Student: The target is an FKBP-type peptidyl-prolyl cis-trans isomerase from Pseudoalteromonas, possibly a single domain of it: MVINQRIMLADGSVIADSYKAGMPEVFALAEAIEGLREGILLMTVGSRYEFVIPPELAWGRKGNGGKIGANAVLHFDVRLIRLA

The starting binder is a nanobody: QVQLVESGGGSVQAGGSLRLSCAASGSTRSIYIVGWFRQAPGKEREGVAALLKSKRILYYADSVKGRFTVSLDNAKNTVYLQMNSLKPEDTALYYCAAALRLPRHLFSEKNYDYWGQGTQVTVSA

A model of the two together, with the target as the first chain:
């Protein structure tokens, strides 16, 4: 699939932003975290939504060892451009 | 059977806030998604925000992101829509709706089985 996305922590810190980079992301749905996969499956092509995803469907109690800490709620701004 | 009752609508100046309530009764454990829709005069009804109850995922249309927040009081079977930084373009009749199964498309109103009566929100410049 092809999307634009911006990923933020609850405090507004931006983790990633493909809109600003000007390059939509291409990836397999199976590679997405559960929360993003669940959200995208409900979208129509061309739509843009914000998802608020609990840590259980993201990086959980451990985080990702980087910018995503323990028990982080993630905010995804996603535009679905194309299904692969 | 599910019954939905909206409340909390009213008139407010631009920049103001309102909190809408959607009280659910009946077979509320069967509800998969609660969605908020709105219909401005002369326009089609559009999806605004939604809650996937079992997974606690919240969804927001781009036009309201950062301004509107959905929450659930599970003890009261009530879903809230907190609307901040209201604009005149937010003026509409607001509906809550319940889907008893996962819809193919989140804001396709055909996928929602039960609807409230609507509550009017009016935002003056």

Where does it sit?

Tutor: Across a helix, neighbouring strands and loops. Every structure and binding outcome here is predicted rather than measured, and numbering is sequential along each chain, not an antibody scheme.

Binder Leu58 and Tyr60 pair backbones with target strand residues Val52 and Glu50. Binder Tyr59, Leu102 and Leu106 gather around Leu42 on the target helix, while binder Lys55 forms salt bridges with target Glu34 and Glu38. Each trial mutates the parent, the best design so far.

Student: Does Leu58→Asn/Leu102→Phe/Arg104→Ser leave binding better or worse than the parent's?

Tutor: Far worse, by prediction. In the parent, CDR2's Leu58 rests against target Val52, while in CDR3, Leu102 meets target Leu42 and Arg104 only grazes the helix. The variant has no reliable pose, so its contacts cannot explain the drop.

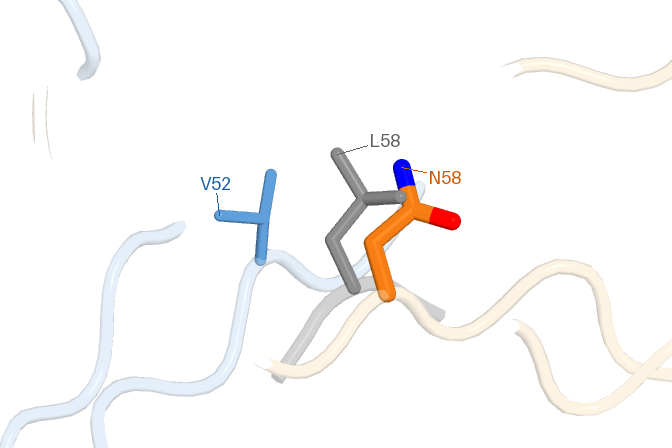
Binder Leu58→Asn beside target Val52, with the old side chain gray, the new one orange and the target blue. The close-ups each come from a single predicted structure, whose polar contacts are dashed; the description keeps to bonds found in a majority of the models.

Student: Is Lys55→Asp/Leu58→His/Phe107→Ile worth pursuing?

Tutor: No, it is predicted to bind far worse and cannot be placed with confidence. Aspartate may be repelled by the target glutamates that binder Lys55 pairs with, but the side chains against target Val52 and Tyr49 change too.

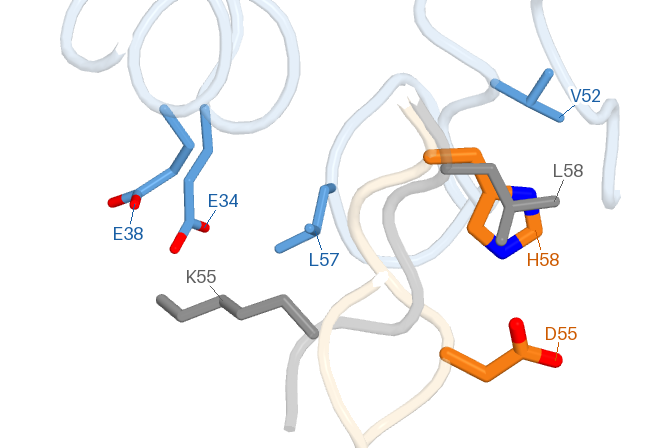
Binder Lys55→Asp/Leu58→His laid onto the parent's pose, near target Glu34, Glu38, Val52 and Leu57.

Student: Describe the binding consequence of Tyr32→Leu/Tyr59→Phe/His105→Asp.

Tutor: Improvement. The predicted gain is large, and this becomes the parent. Binder position 32, in CDR1, has no steady contact either way. In CDR2, Phe59 keeps tyrosine's packing against target Gly39, Leu42 and Phe51. In CDR3, Asp105 still meets target Thr44 and adds a hydrogen bond to target Tyr49. Binder Pro103 also settles against target Leu42, while the salt bridge to target Glu38 goes. This trial alone cannot divide the credit.

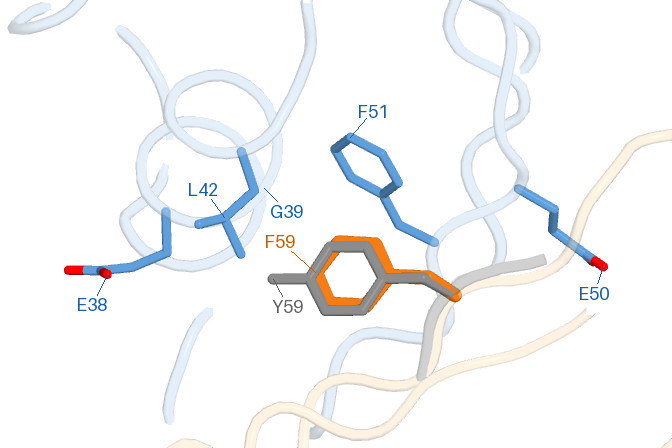
Binder Tyr59→Phe among target Gly39, Leu42 and Phe51.

Student: Does Phe59→Tyr alone favour or disfavour binding?

Tutor: It strongly disfavours predicted binding, so the binder keeps Phe59. Both rings touch the same target residues, and binder Leu106 even gains contact with target Tyr49. The reversal isolates the hydroxyl, which is probably costly to bury in this nonpolar patch.

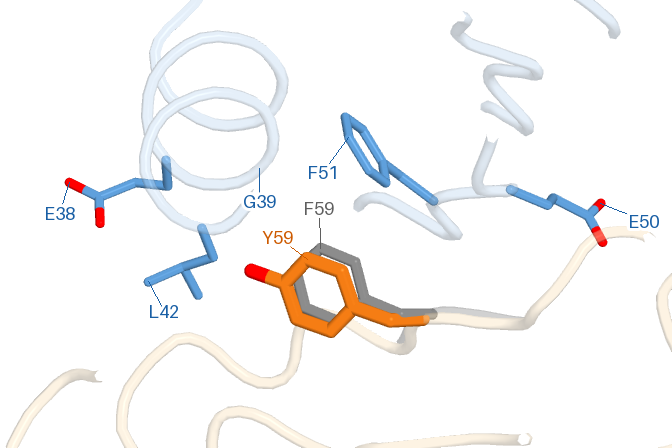
Binder Phe59→Tyr among target Gly39, Leu42 and Phe51.

Student: What would you expect Ile33→Trp/Arg56→Ala/Pro103→Val to do to binding strength, if anything?

Tutor: Probably weaken it greatly. In the parent, Ile33 brushes target Leu42, Pro103 lies against it, and Arg56 skims target Val52 and Pro54. No dependable pose emerges afterwards. Tryptophan might crowd the site, or losing proline might loosen CDR3.

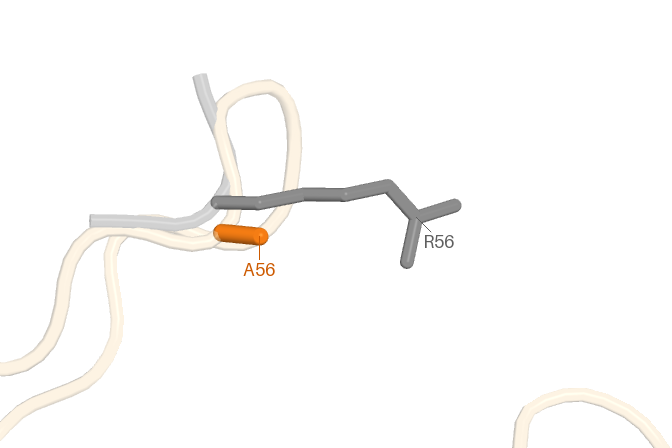
Binder Arg56→Ala, with no target residue close enough to draw.

Student: Tell me whether Arg104→Glu leaves binding better or worse.

Tutor: Better, as modelled, and it is carried forward. Either residue only skirts target Leu41 through Thr44. However, neighbouring binder Asp105 gains hydrogen bonds to target Thr44's backbone and side chain, plus packing against target Tyr49. The charge reversal may help indirectly, by letting CDR3 seat better.

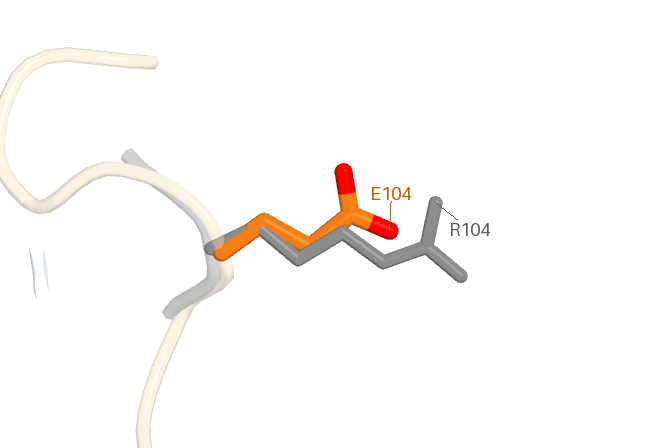
Binder Arg104→Glu, with no target residue close enough to draw.

Student: Is Leu58→Trp/Leu102→Val/Leu106→Thr worth pursuing for binding?

Tutor: No, computed binding is far worse. Binder Trp58 preserves the contacts with target Val52, but binder Val102 hardly reaches target Leu42. Binder Thr106 keeps the backbone pairing with that leucine and adds a hydrogen bond, yet loses the packing against it and target Tyr49. Lost nonpolar contact plausibly outweighs the new bond.

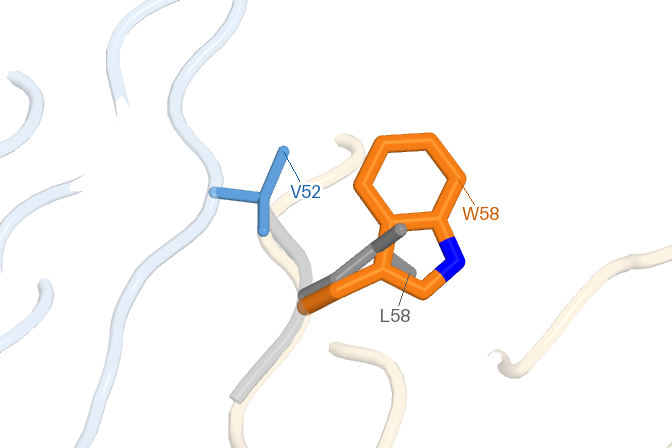
Binder Leu58→Trp beside target Val52.

Student: What is the binding consequence of Lys53→Ile?

Tutor: None. Predicted binding is about equal, so the parent stays. Neither side chain at this CDR2 position holds a steady contact with the target, which probably explains the indifference.

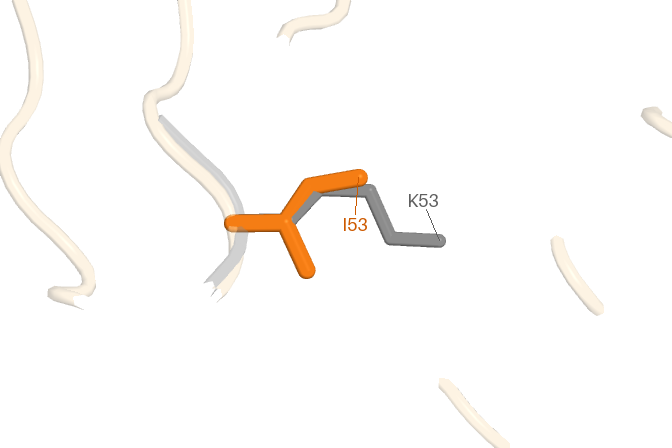
Binder Lys53→Ile, with no target residue close enough to draw.

Student: Comment on whether Ile57→Phe/Asp105→Gln/Phe107→Tyr favours or disfavours binding.

Tutor: It heavily disfavours binding in the prediction. Binder Phe57 spreads further than isoleucine, reaching target Phe51 through Pro54, and binder Tyr107 stays against target Tyr49. Binder Lys55 switches from target Glu34 to Glu38, and binder Asp62 gains a backbone bond with target Arg48. But binder Gln105 loses aspartate's hydrogen bonds to target Thr44 and Tyr49, a likely cost, though not isolated here.

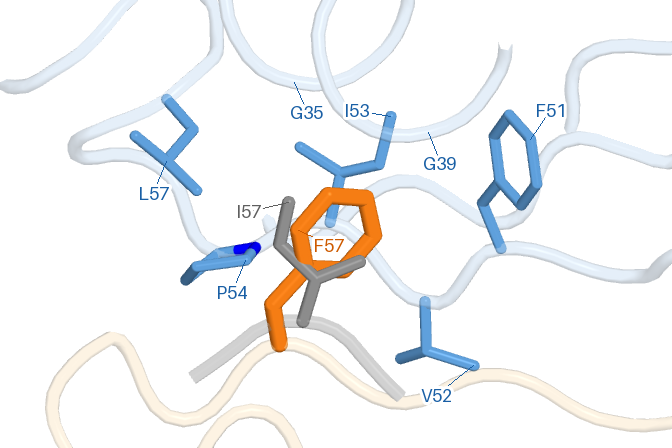
Binder Ile57→Phe near target Gly35, Gly39, Phe51, Pro54 and Leu57.

Student: What should Leu52→Arg/Ile57→Val/Phe107→Leu do to binding strength?

Tutor: Probably weaken it sharply, and the model finds no convincing placement. The parent's Leu52 grazes target Glu38 and Leu42, its Ile57 meets target Gly35, Glu38 and Leu57, and its Phe107 meets target Tyr49. Smaller side chains and a new charge beside the nonpolar patch could each hurt.

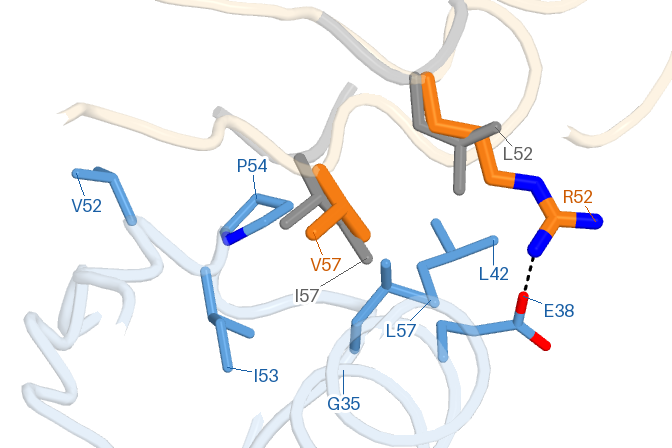
Binder Leu52→Arg/Ile57→Val near target Gly35, Glu38, Leu42 and Leu57.

Student: Is binding better or worse with Leu58→Ser?

Tutor: Worse, the prediction says. Binder Ser58 retains the backbone hydrogen bond with target Val52 but loses leucine's packing against it. That suggests this strand pairing benefits from a nonpolar side chain alongside.

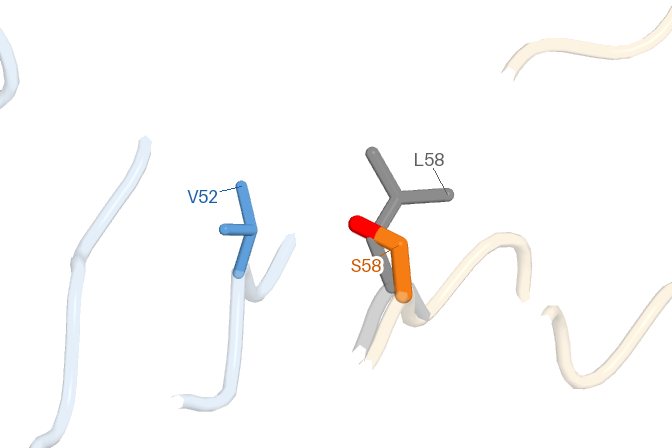
Binder Leu58→Ser beside target Val52.

Student: Is the Lys55→Gln/Phe59→Tyr/Leu102→Ser variant worth pursuing?

Tutor: No, it is expected to bind far worse, and its pose is uncertain. It removes the charge that pairs with target Glu34 and a leucine touching target Leu42. It also restores the hydroxyl at binder position 59, already unfavourable alone.

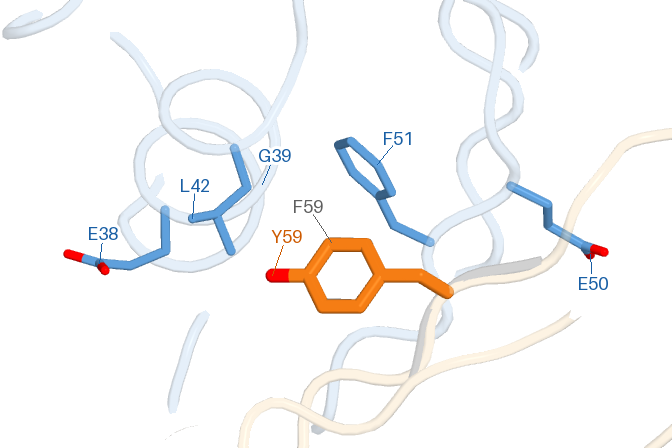
Binder Phe59→Tyr near target Gly39, Leu42 and Phe51.

Student: Give me a verdict on the effect of Arg56→Tyr/Glu104→Arg/Asp105→His.

Tutor: Decline, in predicted binding. Binder positions 56 and 104 remain marginal contacts. Binder His105 hydrogen-bonds to target Thr44 but lacks aspartate's bonds to that residue's backbone and to target Tyr49. Packing also disappears between binder Ile57 and target Gly35, and between binder Leu102 and target Leu42. Undoing the earlier CDR3 mutations probably contributes.

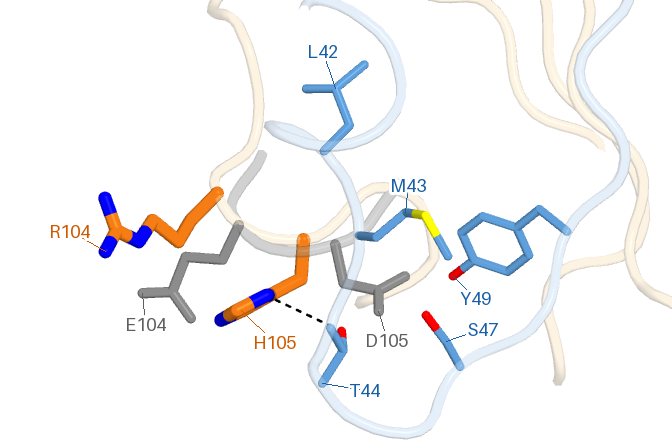
Binder Glu104→Arg/Asp105→His near target Leu42, Thr44 and Tyr49.

Student: Does Arg29→Ser/Arg56→Gly/Leu58→Ala favour or disfavour binding?

Tutor: It strongly disfavours modelled binding, leaving no trustworthy pose. The parent's Arg29, in CDR1, has no steady contact, and its Arg56 only a glancing one. Alanine may sacrifice packing against target Val52, as serine does, while glycine could make CDR2 floppier.

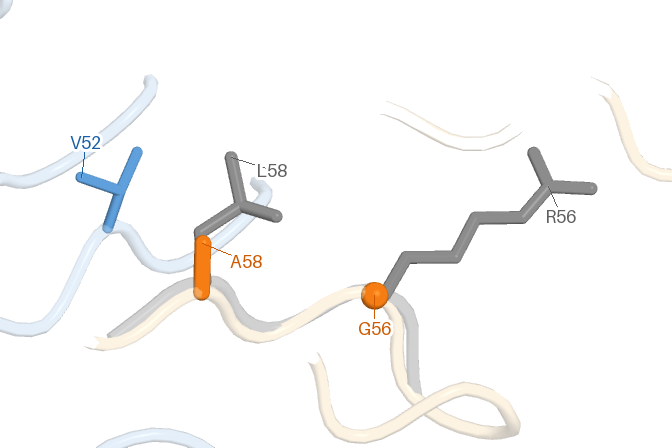
Binder Arg56→Gly/Leu58→Ala with target Val52.

Student: What would you expect from Leu52→Tyr/Arg56→Lys/Leu102→Pro?

Tutor: Probably stronger binding, and that prediction makes it the parent. In CDR2, Tyr52 rests against target Leu42, which the old leucine only brushes, and Lys56 stays peripheral. Binder Pro102 largely withdraws from target Leu42. Binder Ile57 loses packing with target Gly35 and Glu38, as does binder Leu106 with target Tyr49. The new ring or a stiffer CDR3 may compensate, but neither is tested alone.

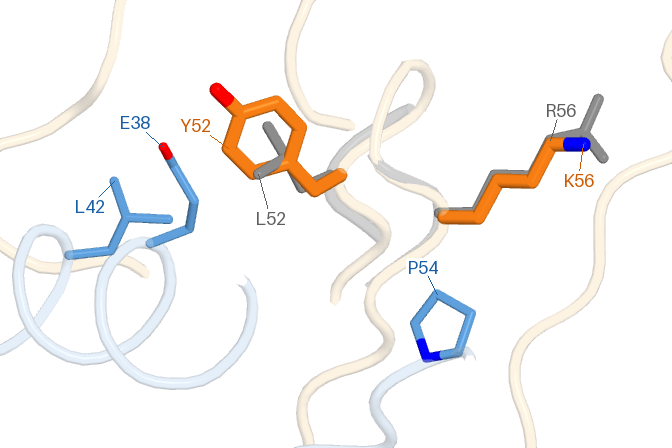
Binder Leu52→Tyr/Arg56→Lys near target Glu38, Leu42 and Pro54.

Student: Tell me whether Asp105→Arg leaves binding better or worse.

Tutor: Far worse, as computed. Binder Arg105 still touches target Thr44, but the hydrogen bonds to it and target Tyr49 vanish, and binder Ile33 loses its packing against target Leu42. A long, positive donor apparently cannot replace a short acceptor here.

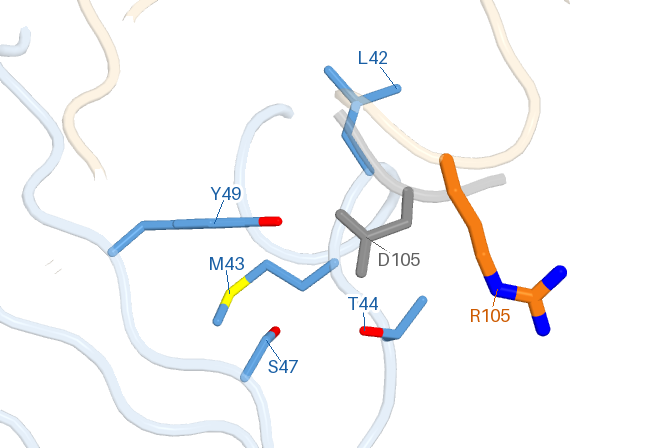
Binder Asp105→Arg near target Leu42, Thr44 and Tyr49.

Student: Which design comes out best overall?

Tutor: The one carrying Tyr32→Leu/Leu52→Tyr/Arg56→Lys/Tyr59→Phe/Leu102→Pro/Arg104→Glu/His105→Asp. Its interface is confidently modelled, and it is predicted to bind far better than the start: QVQLVESGGGSVQAGGSLRLSCAASGSTRSILIVGWFRQAPGKEREGVAALYKSKKILFYADSVKGRFTVSLDNAKNTVYLQMNSLKPEDTALYYCAAALRPPEDLFSEKNYDYWGQGTQVTVSA

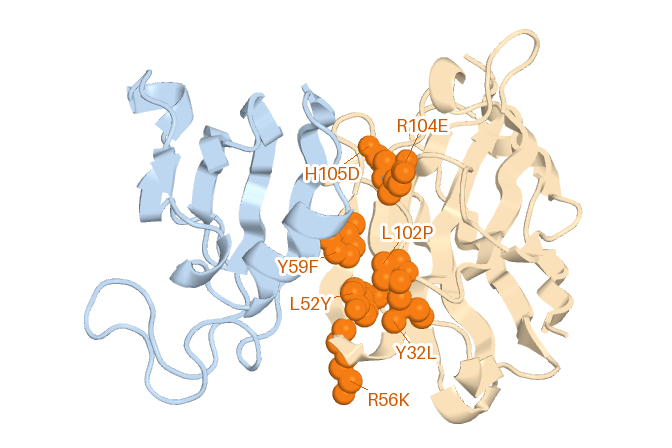
The whole final complex, with the target pale blue, the binder pale orange and side chains that differ from the start as orange spheres.

Student: So what does this target want from a binder?

Tutor: The predictions favour nonpolar cover around target Leu42, supplied by binder Ile33, Tyr52, Phe59, Pro103 and Leu106. The clearest preference there is phenylalanine over tyrosine at 59. Along the target strand, they favour backbone pairing through binder Leu58 and Tyr60, with a side chain at 58 that can lie against target Val52.

At target Thr44 and Tyr49, they favour a short hydrogen-bond acceptor, binder Asp105, with glutamate rather than arginine beside it at 104. Binder Lys55 against target Glu34 and binder Phe107 against target Tyr49 seem worth keeping, though neither is mutated alone. On the binder, the predictions argue against a hydroxyl on the ring at 59, a small polar residue at 58, and giving up aspartate at 105.